Side-chain edits to a nanobody against YtxJ

The site on the bacillithiol system redox-active protein YtxJ, from Flavobacteriales, poses a mixed chemical problem. One helix displays nonpolar side chains among arginine and lysine, while neighbouring loops offer serines, histidines and backbone groups. A binder has to cover the nonpolar surface without stranding polar groups away from water.

Target sequence: MNWKHLTSLADLDKAISASDLGTVVLFKHSTRCSVSRIALKMFEQGWDDSLNDVTAYYLDLLENRPVSAAIGEKLNIEHQSPQMLILKNGHVTHHANHHAIDVNTVKNYL

Starting nanobody: QVQLVESGGGLVQPGGSLRLSCAASGFTFSSYIMNWVRQPPGKGLEWVSGISPDGSVSVYADSVEGRFTIIRDNDKKMVYLQMTSLKTEDTAVYYCAKDNGDDNNDDEDSYVHEGQGTQVTVSS

This is the structural model for those sequences.
Amino acid sequence: MNWKHLTSLADLDKAISASDLGTVVLFKHSTRCSVSRIALKMFEQGWDDSLNDVTAYYLDLLENRPVSAAIGEKLNIEHQSPQMLILKNGHVTHHANHHAIDVNTVKNYL
Amino acid sequence: QVQLVESGGGLVQPGGSLRLSCAASGFTFSSYIMNWVRQPPGKGLEWVSGISPDGSVSVYADSVEGRFTIIRDNDKKMVYLQMTSLKTEDTAVYYCAKDNGDDNNDDEDSYVHEGQGTQVTVSS
Repeated sequence: MNWKHLTSLADLDKAISASDLGTVVLFKHSTRCSVSRIALKMFEQGWDDSLNDVTAYYLDLLENRPVSAAIGEKLNIEHQSPQMLILKNGHVTHHANHHAIDVNTVKNYL
Repeated sequence: QVQLVESGGGLVQPGGSLRLSCAASGFTFSSYIMNWVRQPPGKGLEWVSGISPDGSVSVYADSVEGRFTIIRDNDKKMVYLQMTSLKTEDTAVYYCAKDNGDDNNDDEDSYVHEGQGTQVTVSS
């Protein structure tokens, strides 16, 4: 799968706008956390061809704290680490945290 | 009560191999991420490796990737760390650790490590 990286507020605005055209996933990842590292690896391993039209964004939480804060503010979501958000039409239609993150859930929001 | 008993440590030369074992009890072992952490002499805890509840996904610190392998046996409630190509920098007390569940800390995991650990010494 191909990650787009969220490293600026402009990147976040692009991700939100892209959700008007198709399903967008935001994955908030802590590089220091074993729960987050396992969740990310399982998410990547479960990503298959049925999700090719989904745009996936990766956020390094430790390197991009202003972007993480903006996600909570703009999308009205309580921060968790790790966290996966599914966006459609500028809105969060689903979110999952920690061990609840499952890439197969994305297939329900295509 | 969570109980974790580490074994298999010892003195080994650089380039050598060891296999660490951890016997777990007091919790539903197959429901949790299990980890190895280590404490080098005079330093704090350092995360080494983690393994998903069903054993299908393993992750490693950059310093040990390619040299260490984490394995679990849910039937026996055991976690293992197969260490190869050992370096003097790997000298530490090694602990297995149960992941503490939901964790909102961006900077670090929350672990339960109740065992006394097992000493690994890599020295000429």

All structures and outcomes here are computed, so each ranking reflects a modelled interface and no experimental measurement. Numbering is sequential along each chain, with no antibody scheme applied. Each candidate is built from and compared with the working design, the best so far, which is initially the starting nanobody.

The first candidate carries G101F in the binder's third binding loop, CDR3, where Gly101 has no stable target contact. Its rank is about unchanged. Phe101 lies against target Val35, but binder Asp106 loses a hydrogen bond to target Ser81, possibly offsetting the added packing.

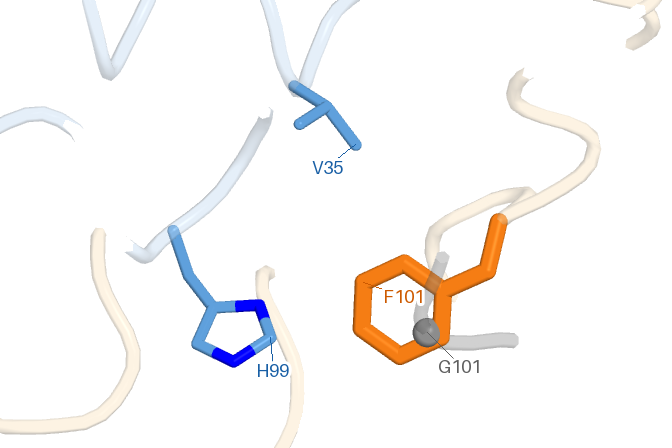
G101F beside target Val35 and His99, with the old side chain gray, the new one orange and target residues blue. Each close-up shows one of several predicted models, with close polar atoms joined by dashes; the discussion ignores those that don't recur across predictions.

The next candidate combines V57H, D99Y and Y111T. Binder Val57, in CDR2, covers target Ile38, Lys41 and Met42, while binder Asp99 and Tyr111 graze target Ser34. It ranks worse. No reliable pose emerges; polar histidine may suit the patch poorly, but the edits cannot be separated.

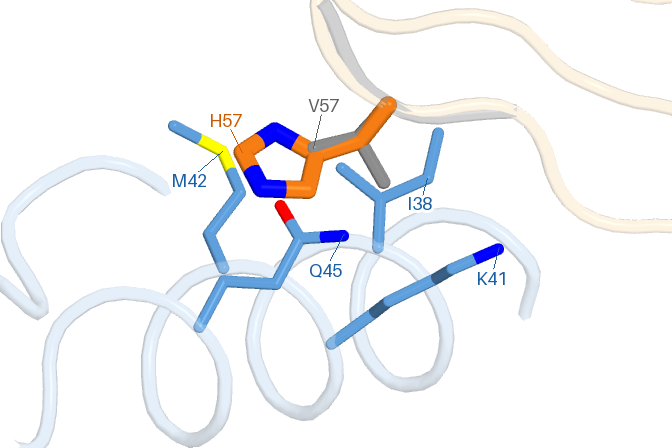
V57H laid onto the earlier pose, near target Ile38, Lys41, Met42 and Gln45.

D103S and D106E alter CDR3, where Asp103 skims target Ser81 and His98, and Asp106 hydrogen-bonds to target Ser30, His79 and Ser81. Predicted binding stays level. The longer Glu106 reaches target Leu61, Leu62 and Arg65 but gives up Ser81, and the Ser103 backbone bonds to target His98, apparently an even trade.

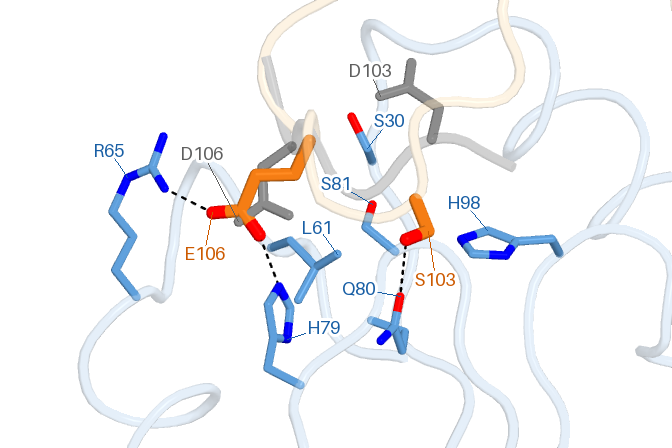
D106E and D103S with target Ser30, Arg65, His79, Ser81 and His98.

D102S replaces a binder aspartate resting on target His98. The ranking hardly moves. Serine keeps only a marginal contact, suggesting that this aspartate contributes little.

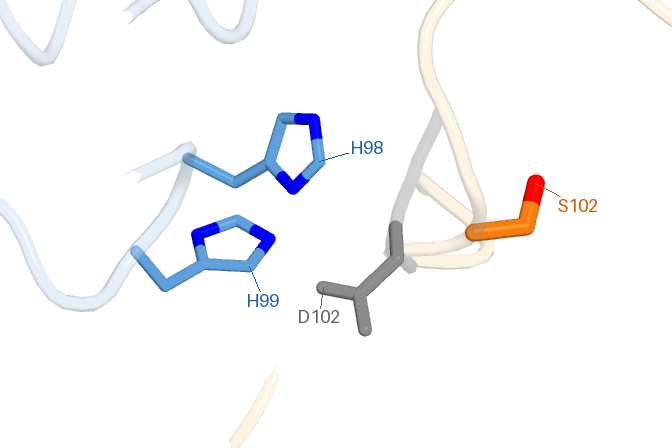
D102S near target His98 and His99.

I33H and D109L come together. Binder Ile33, in CDR1, contacts target Val35 and Ile38, while binder Asp109 touches target Cys33 and hydrogen-bonds to Ser34. The result is a predicted loss, without a dependable pose. Either polarity against nonpolar residues or removal of the hydrogen-bonding carboxylate could be responsible.

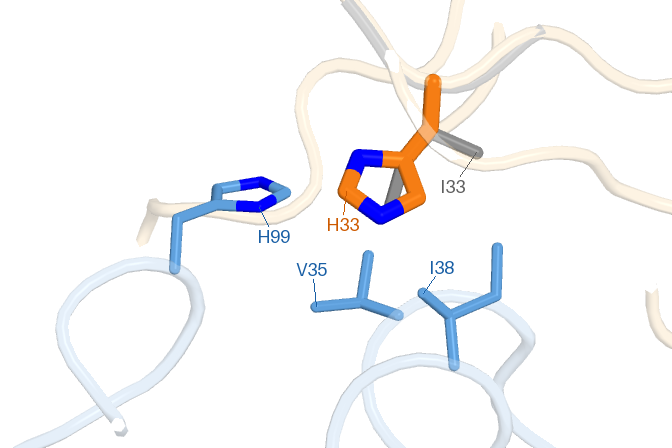
I33H laid onto the earlier pose, beside target Val35, Ile38 and His99.

Y111F removes the hydroxyl from binder Tyr111, which only brushes target Ser34. This candidate ranks about the same. Phenylalanine is equally peripheral, so the hydroxyl appears dispensable.

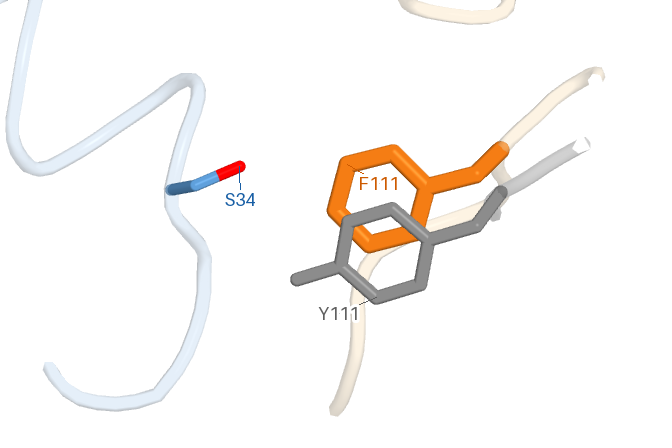
Y111F near target Ser34.

G101F returns with D109E and V112D. Of the binder residues replaced, only Asp109 steadily engages the target, at Cys33 and Ser34. The combination ranks better and becomes the working design. In a shifted pose, Phe101 meets target Val35 and His98, while Glu109 keeps the aspartate's contacts and adds a backbone-to-backbone hydrogen bond with target Arg32. Asp112 makes no steady contact. Glutamate's extra reach may allow a better seat for the ring, although no edit can be credited alone.

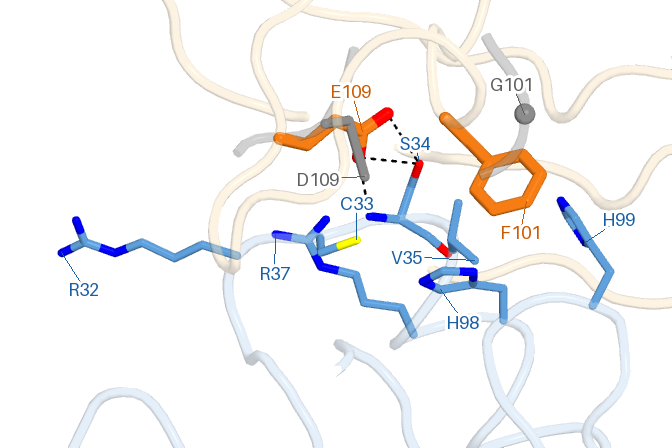
D109E and G101F with target Arg32, Cys33, Ser34, Val35 and His98.

D54N and D103A neutralize two binder aspartates that lack stable target contacts in this pose. They are predicted to strengthen binding, and both are carried forward. Asn54 stays clear and Ala103 grazes target Gln80 and His98. Binder Phe101 adds target Cys33, while binder Glu109 trades its bonds to target Ser34 for packing against Arg32. The edited residues' own contacts do not explain the gain.

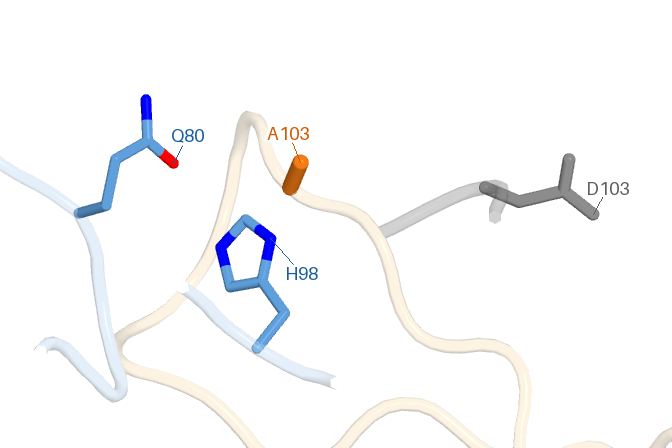
D103A near target Gln80 and His98, with the old binder laid onto the new pose.

Another candidate joins N35L, I51L and D106Y. Binder Asn35 hydrogen-bonds to target Ser34, Ile51 skims target Ile38, and Asp106 bonds to the backbone of target Ser81. It ranks worse. Leu35 cannot make the asparagine's bond, and Tyr106 takes over target Cys33, Val35 and His98 from binder Phe101. The two rings may be competing for one surface.

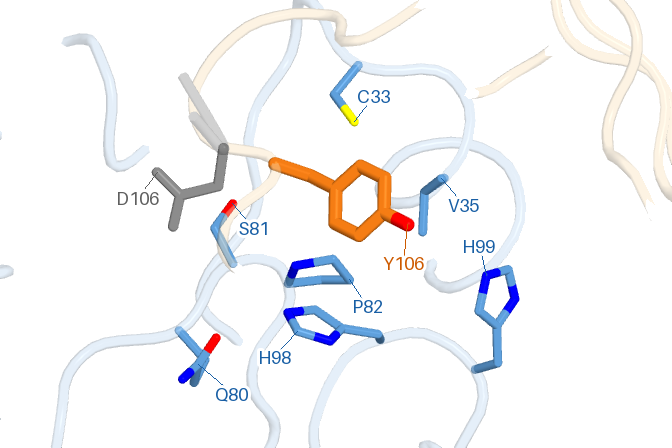
D106Y among target Cys33, Val35, Ser81 and His98.

F101I, D106S and E109W change three CDR3 contacts: Phe101 on target Cys33, Val35 and His98, Asp106 on target Ser81, and Glu109 on target Arg32 and Arg37. A large predicted loss follows. Ile101 retains only His98, Ser106 bonds to Ser81 through its own backbone, and Trp109 scarcely engages. Reduced packing and the missing salt bridge to Arg37 plausibly both contribute.

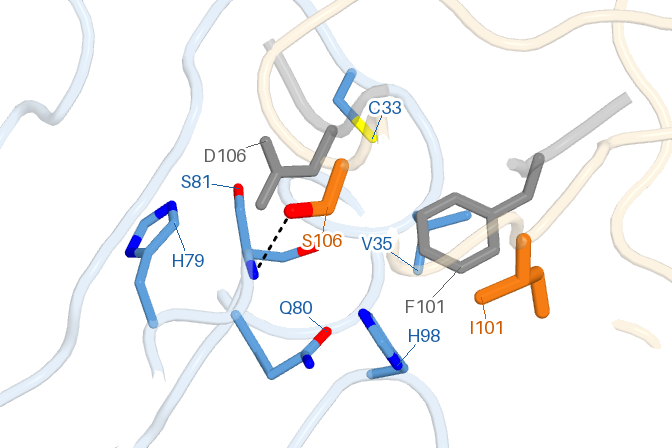
F101I and D106S with target Cys33, Val35, Ser81 and His98.

D106P alone replaces the binder aspartate that bonds to the backbone of target Ser81. It ranks far worse. Proline hardly reaches Ser81, and binder Glu109 loses its salt bridge to target Arg37. Proline lacks the carboxylate and restricts the backbone, which may disturb neighbouring parts of the loop.

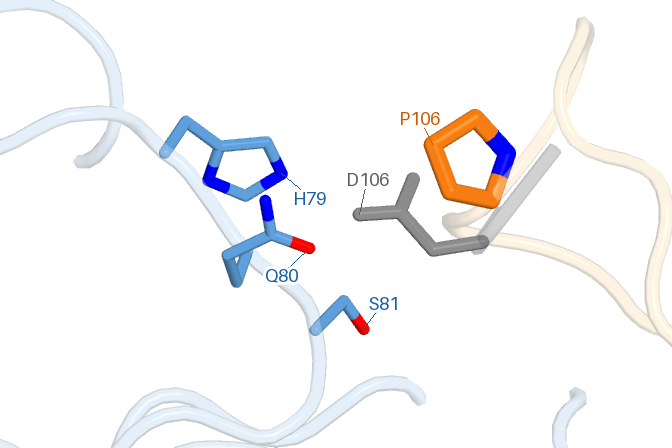
D106P beside target His79, Gln80 and Ser81.

F101Y, D106E and E109D exchange close chemical relatives at the binder positions facing target Val35, Ser81 and Arg37, respectively. They are predicted to weaken binding greatly. Tyr101 moves to target His99, Glu106 turns toward target Ser30, Arg65 and His79, and Asp109 loses the Arg37 salt bridge. Charge is conserved, so reach and fit seem to matter.

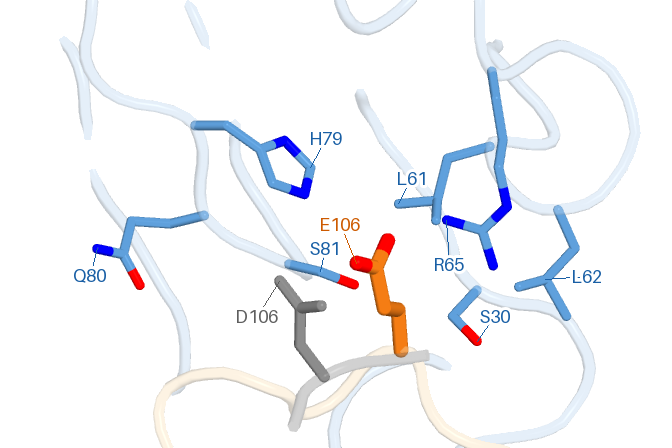
D106E with target Ser30, Arg65, His79 and Ser81.

I33L and S52W alter two binder residues touching target Ile38, with Ile33 also covering target Ser34 and Val35. The candidate ranks far worse and cannot be placed reliably. Bulky tryptophan may crowd the helix, or leucine's different branching may fit poorly.

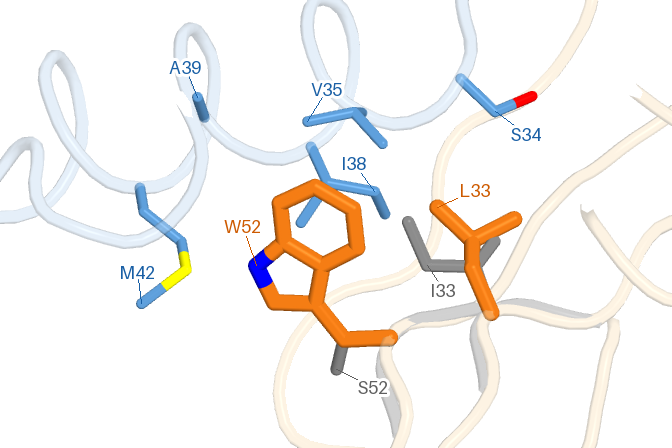
I33L and S52W laid onto the earlier pose, near target Ser34, Val35, Ile38 and Met42.

V57I adds a carbon to the binder side chain lying against target Ile38, Lys41 and Met42. The edit brings a predicted gain and enters the working design. Ile57 touches the same residues, probably filling the space more completely while preserving valine's branching near the backbone.

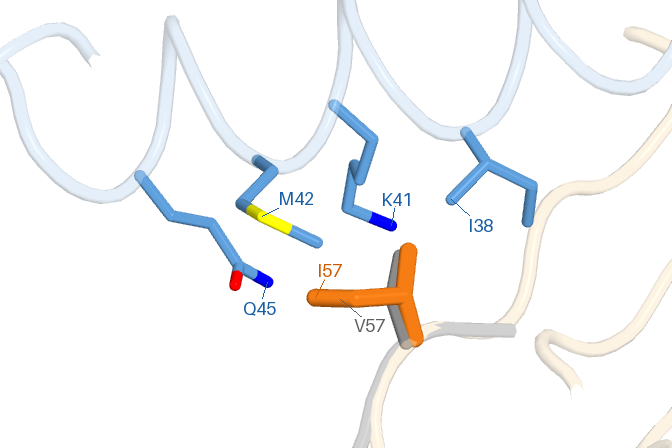
V57I against target Ile38, Lys41, Met42 and Gln45.

F101Y and E109D next accompany D107E. Binder Asp107 forms a salt bridge with target Arg65, hydrogen-bonds to Ser30 and His79, and touches Leu61; binder Phe101 and Glu109 still face target Val35 and Arg37. The predicted loss is large. Glu107 preserves the polar contacts, but Tyr101 leaves target Cys33 and His98, and Asp109 loses Arg37. That pattern points to the two repeated edits without isolating either.

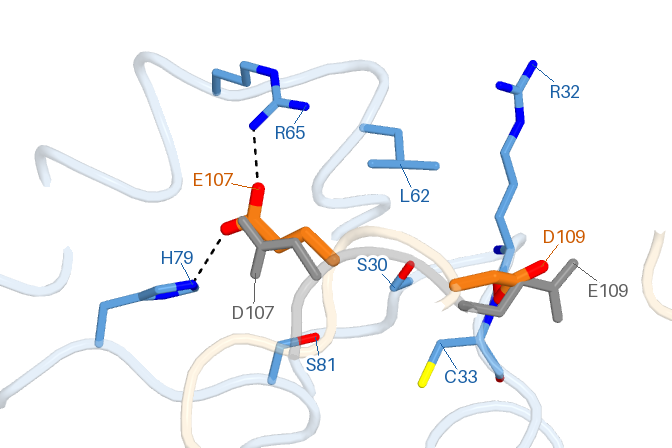
D107E and E109D with target Ser30, Arg32, Cys33, Arg65 and His79.

D107Y puts an aromatic ring in place of the binder carboxylate that engages target Arg65 and His79. It ranks far worse. Tyr107 merely brushes target Ser30, and binder Phe101 loses target Cys33 and Val35. The charged contact probably helps position the wider loop.

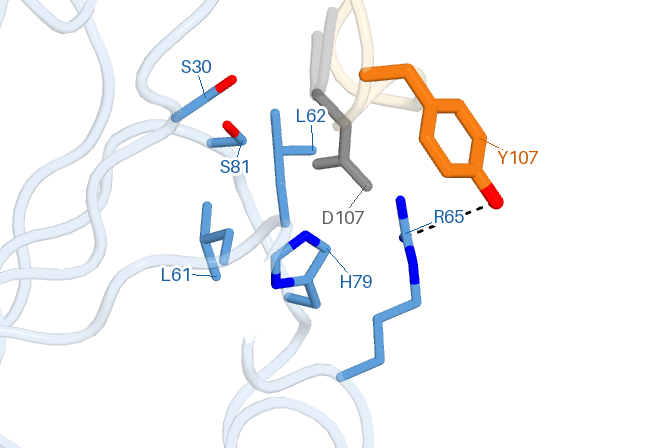
D107Y near target Ser30, Leu61, Arg65 and His79.

D99G removes a binder side chain in only faint contact with target Ser34 and Val35. Binding is predicted to weaken sharply. Gly99 has no stable contact, and binder Phe101 again leaves target Cys33 and Val35. Direct contacts explain little here; Asp99 may support a loop shape that flexible glycine cannot hold.

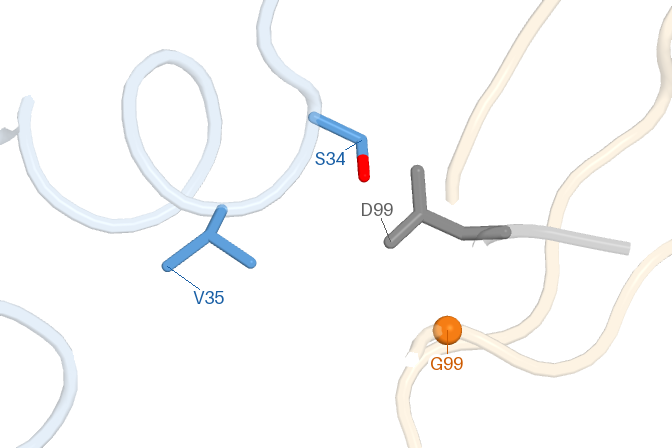
D99G near target Ser34 and Val35.

E108G and E109D edit adjacent binder glutamates, which form salt bridges with target Arg32 and Arg37, respectively. This pair ranks far worse. Gly108 only grazes Arg32, while Asp109 settles on target Cys33 and Ser34. Losing both salt bridges is a likely cause.

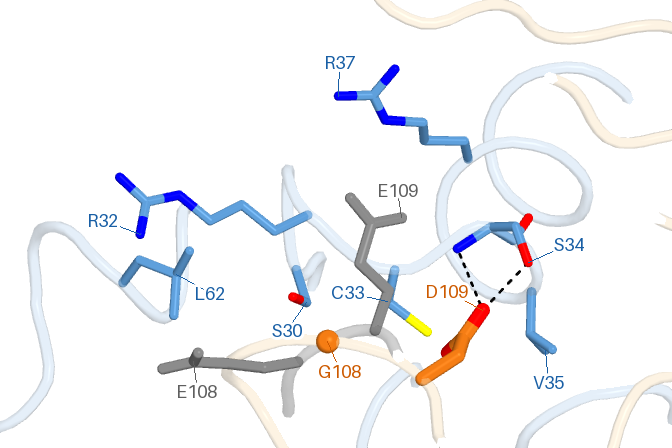
E109D and E108G with target Arg32, Cys33, Ser34, Arg37 and Leu62.

F101E places a charge where the binder's ring covers target Cys33, Val35 and His98. The outcome is a large predicted loss. Glu101 finds no stable partner and the pose shifts, consistent with the cost of burying a carboxylate against a mostly nonpolar surface.

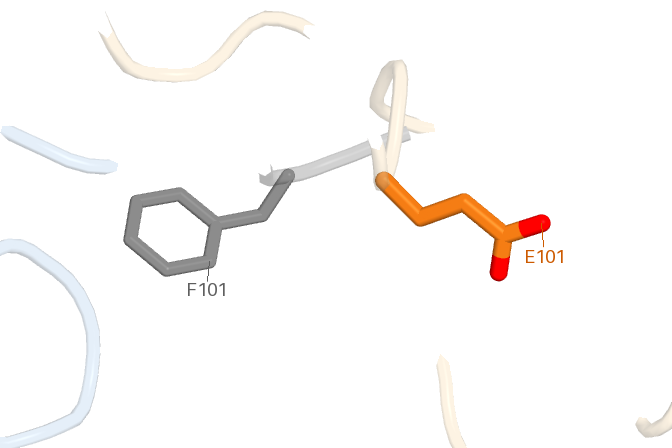
F101E, with the old binder laid onto the new pose.

The best design overall carries D54N, V57I, G101F, D103A, D109E and V112D. It ranks far better than the start, and its predicted interface is moderately confident.

Final nanobody: QVQLVESGGGLVQPGGSLRLSCAASGFTFSSYIMNWVRQPPGKGLEWVSGISPNGSISVYADSVEGRFTIIRDNDKKMVYLQMTSLKTEDTAVYYCAKDNFDANNDDEESYDHEGQGTQVTVSS

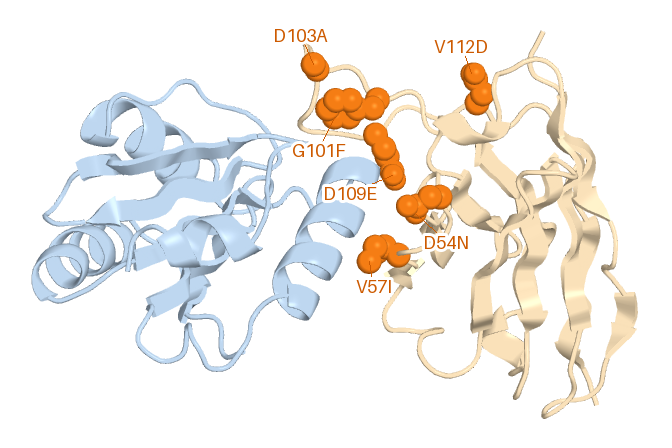
The final complex, with the target pale blue, the binder pale orange and side chains that differ from the start as orange spheres.

Along the target helix, the predictions favor branched nonpolar side chains. Binder Ile33, Ile57 and Val59 surround target Ile38, with isoleucine preferred to valine at 57. Small Ser52 fits alongside them, binder Trp47 lies against target Arg37, and binder Asn35 and the Ser58 backbone hydrogen-bond to target Ser34 and Lys41, respectively.

In CDR3, they favor phenylalanine at 101 over target Cys33, Val35 and His98, although adding it alone to the starting design brings no gain. An acidic run supplies the polar contacts: binder Asp106 meets target Ser81 and His98, Asp107 meets target Arg65 and His79, Glu108 meets target Arg32, and Glu109 meets target Arg37. Acids at binder positions 54 and 103 appear unnecessary. The predictions disfavor glycine at 99, glutamate at 101, proline at 106 and tyrosine at 107, and every combination that shortens Glu109 to aspartate ranks far worse. The target appears to want close nonpolar packing beside carboxylates of suitable length, on a loop that holds them in place.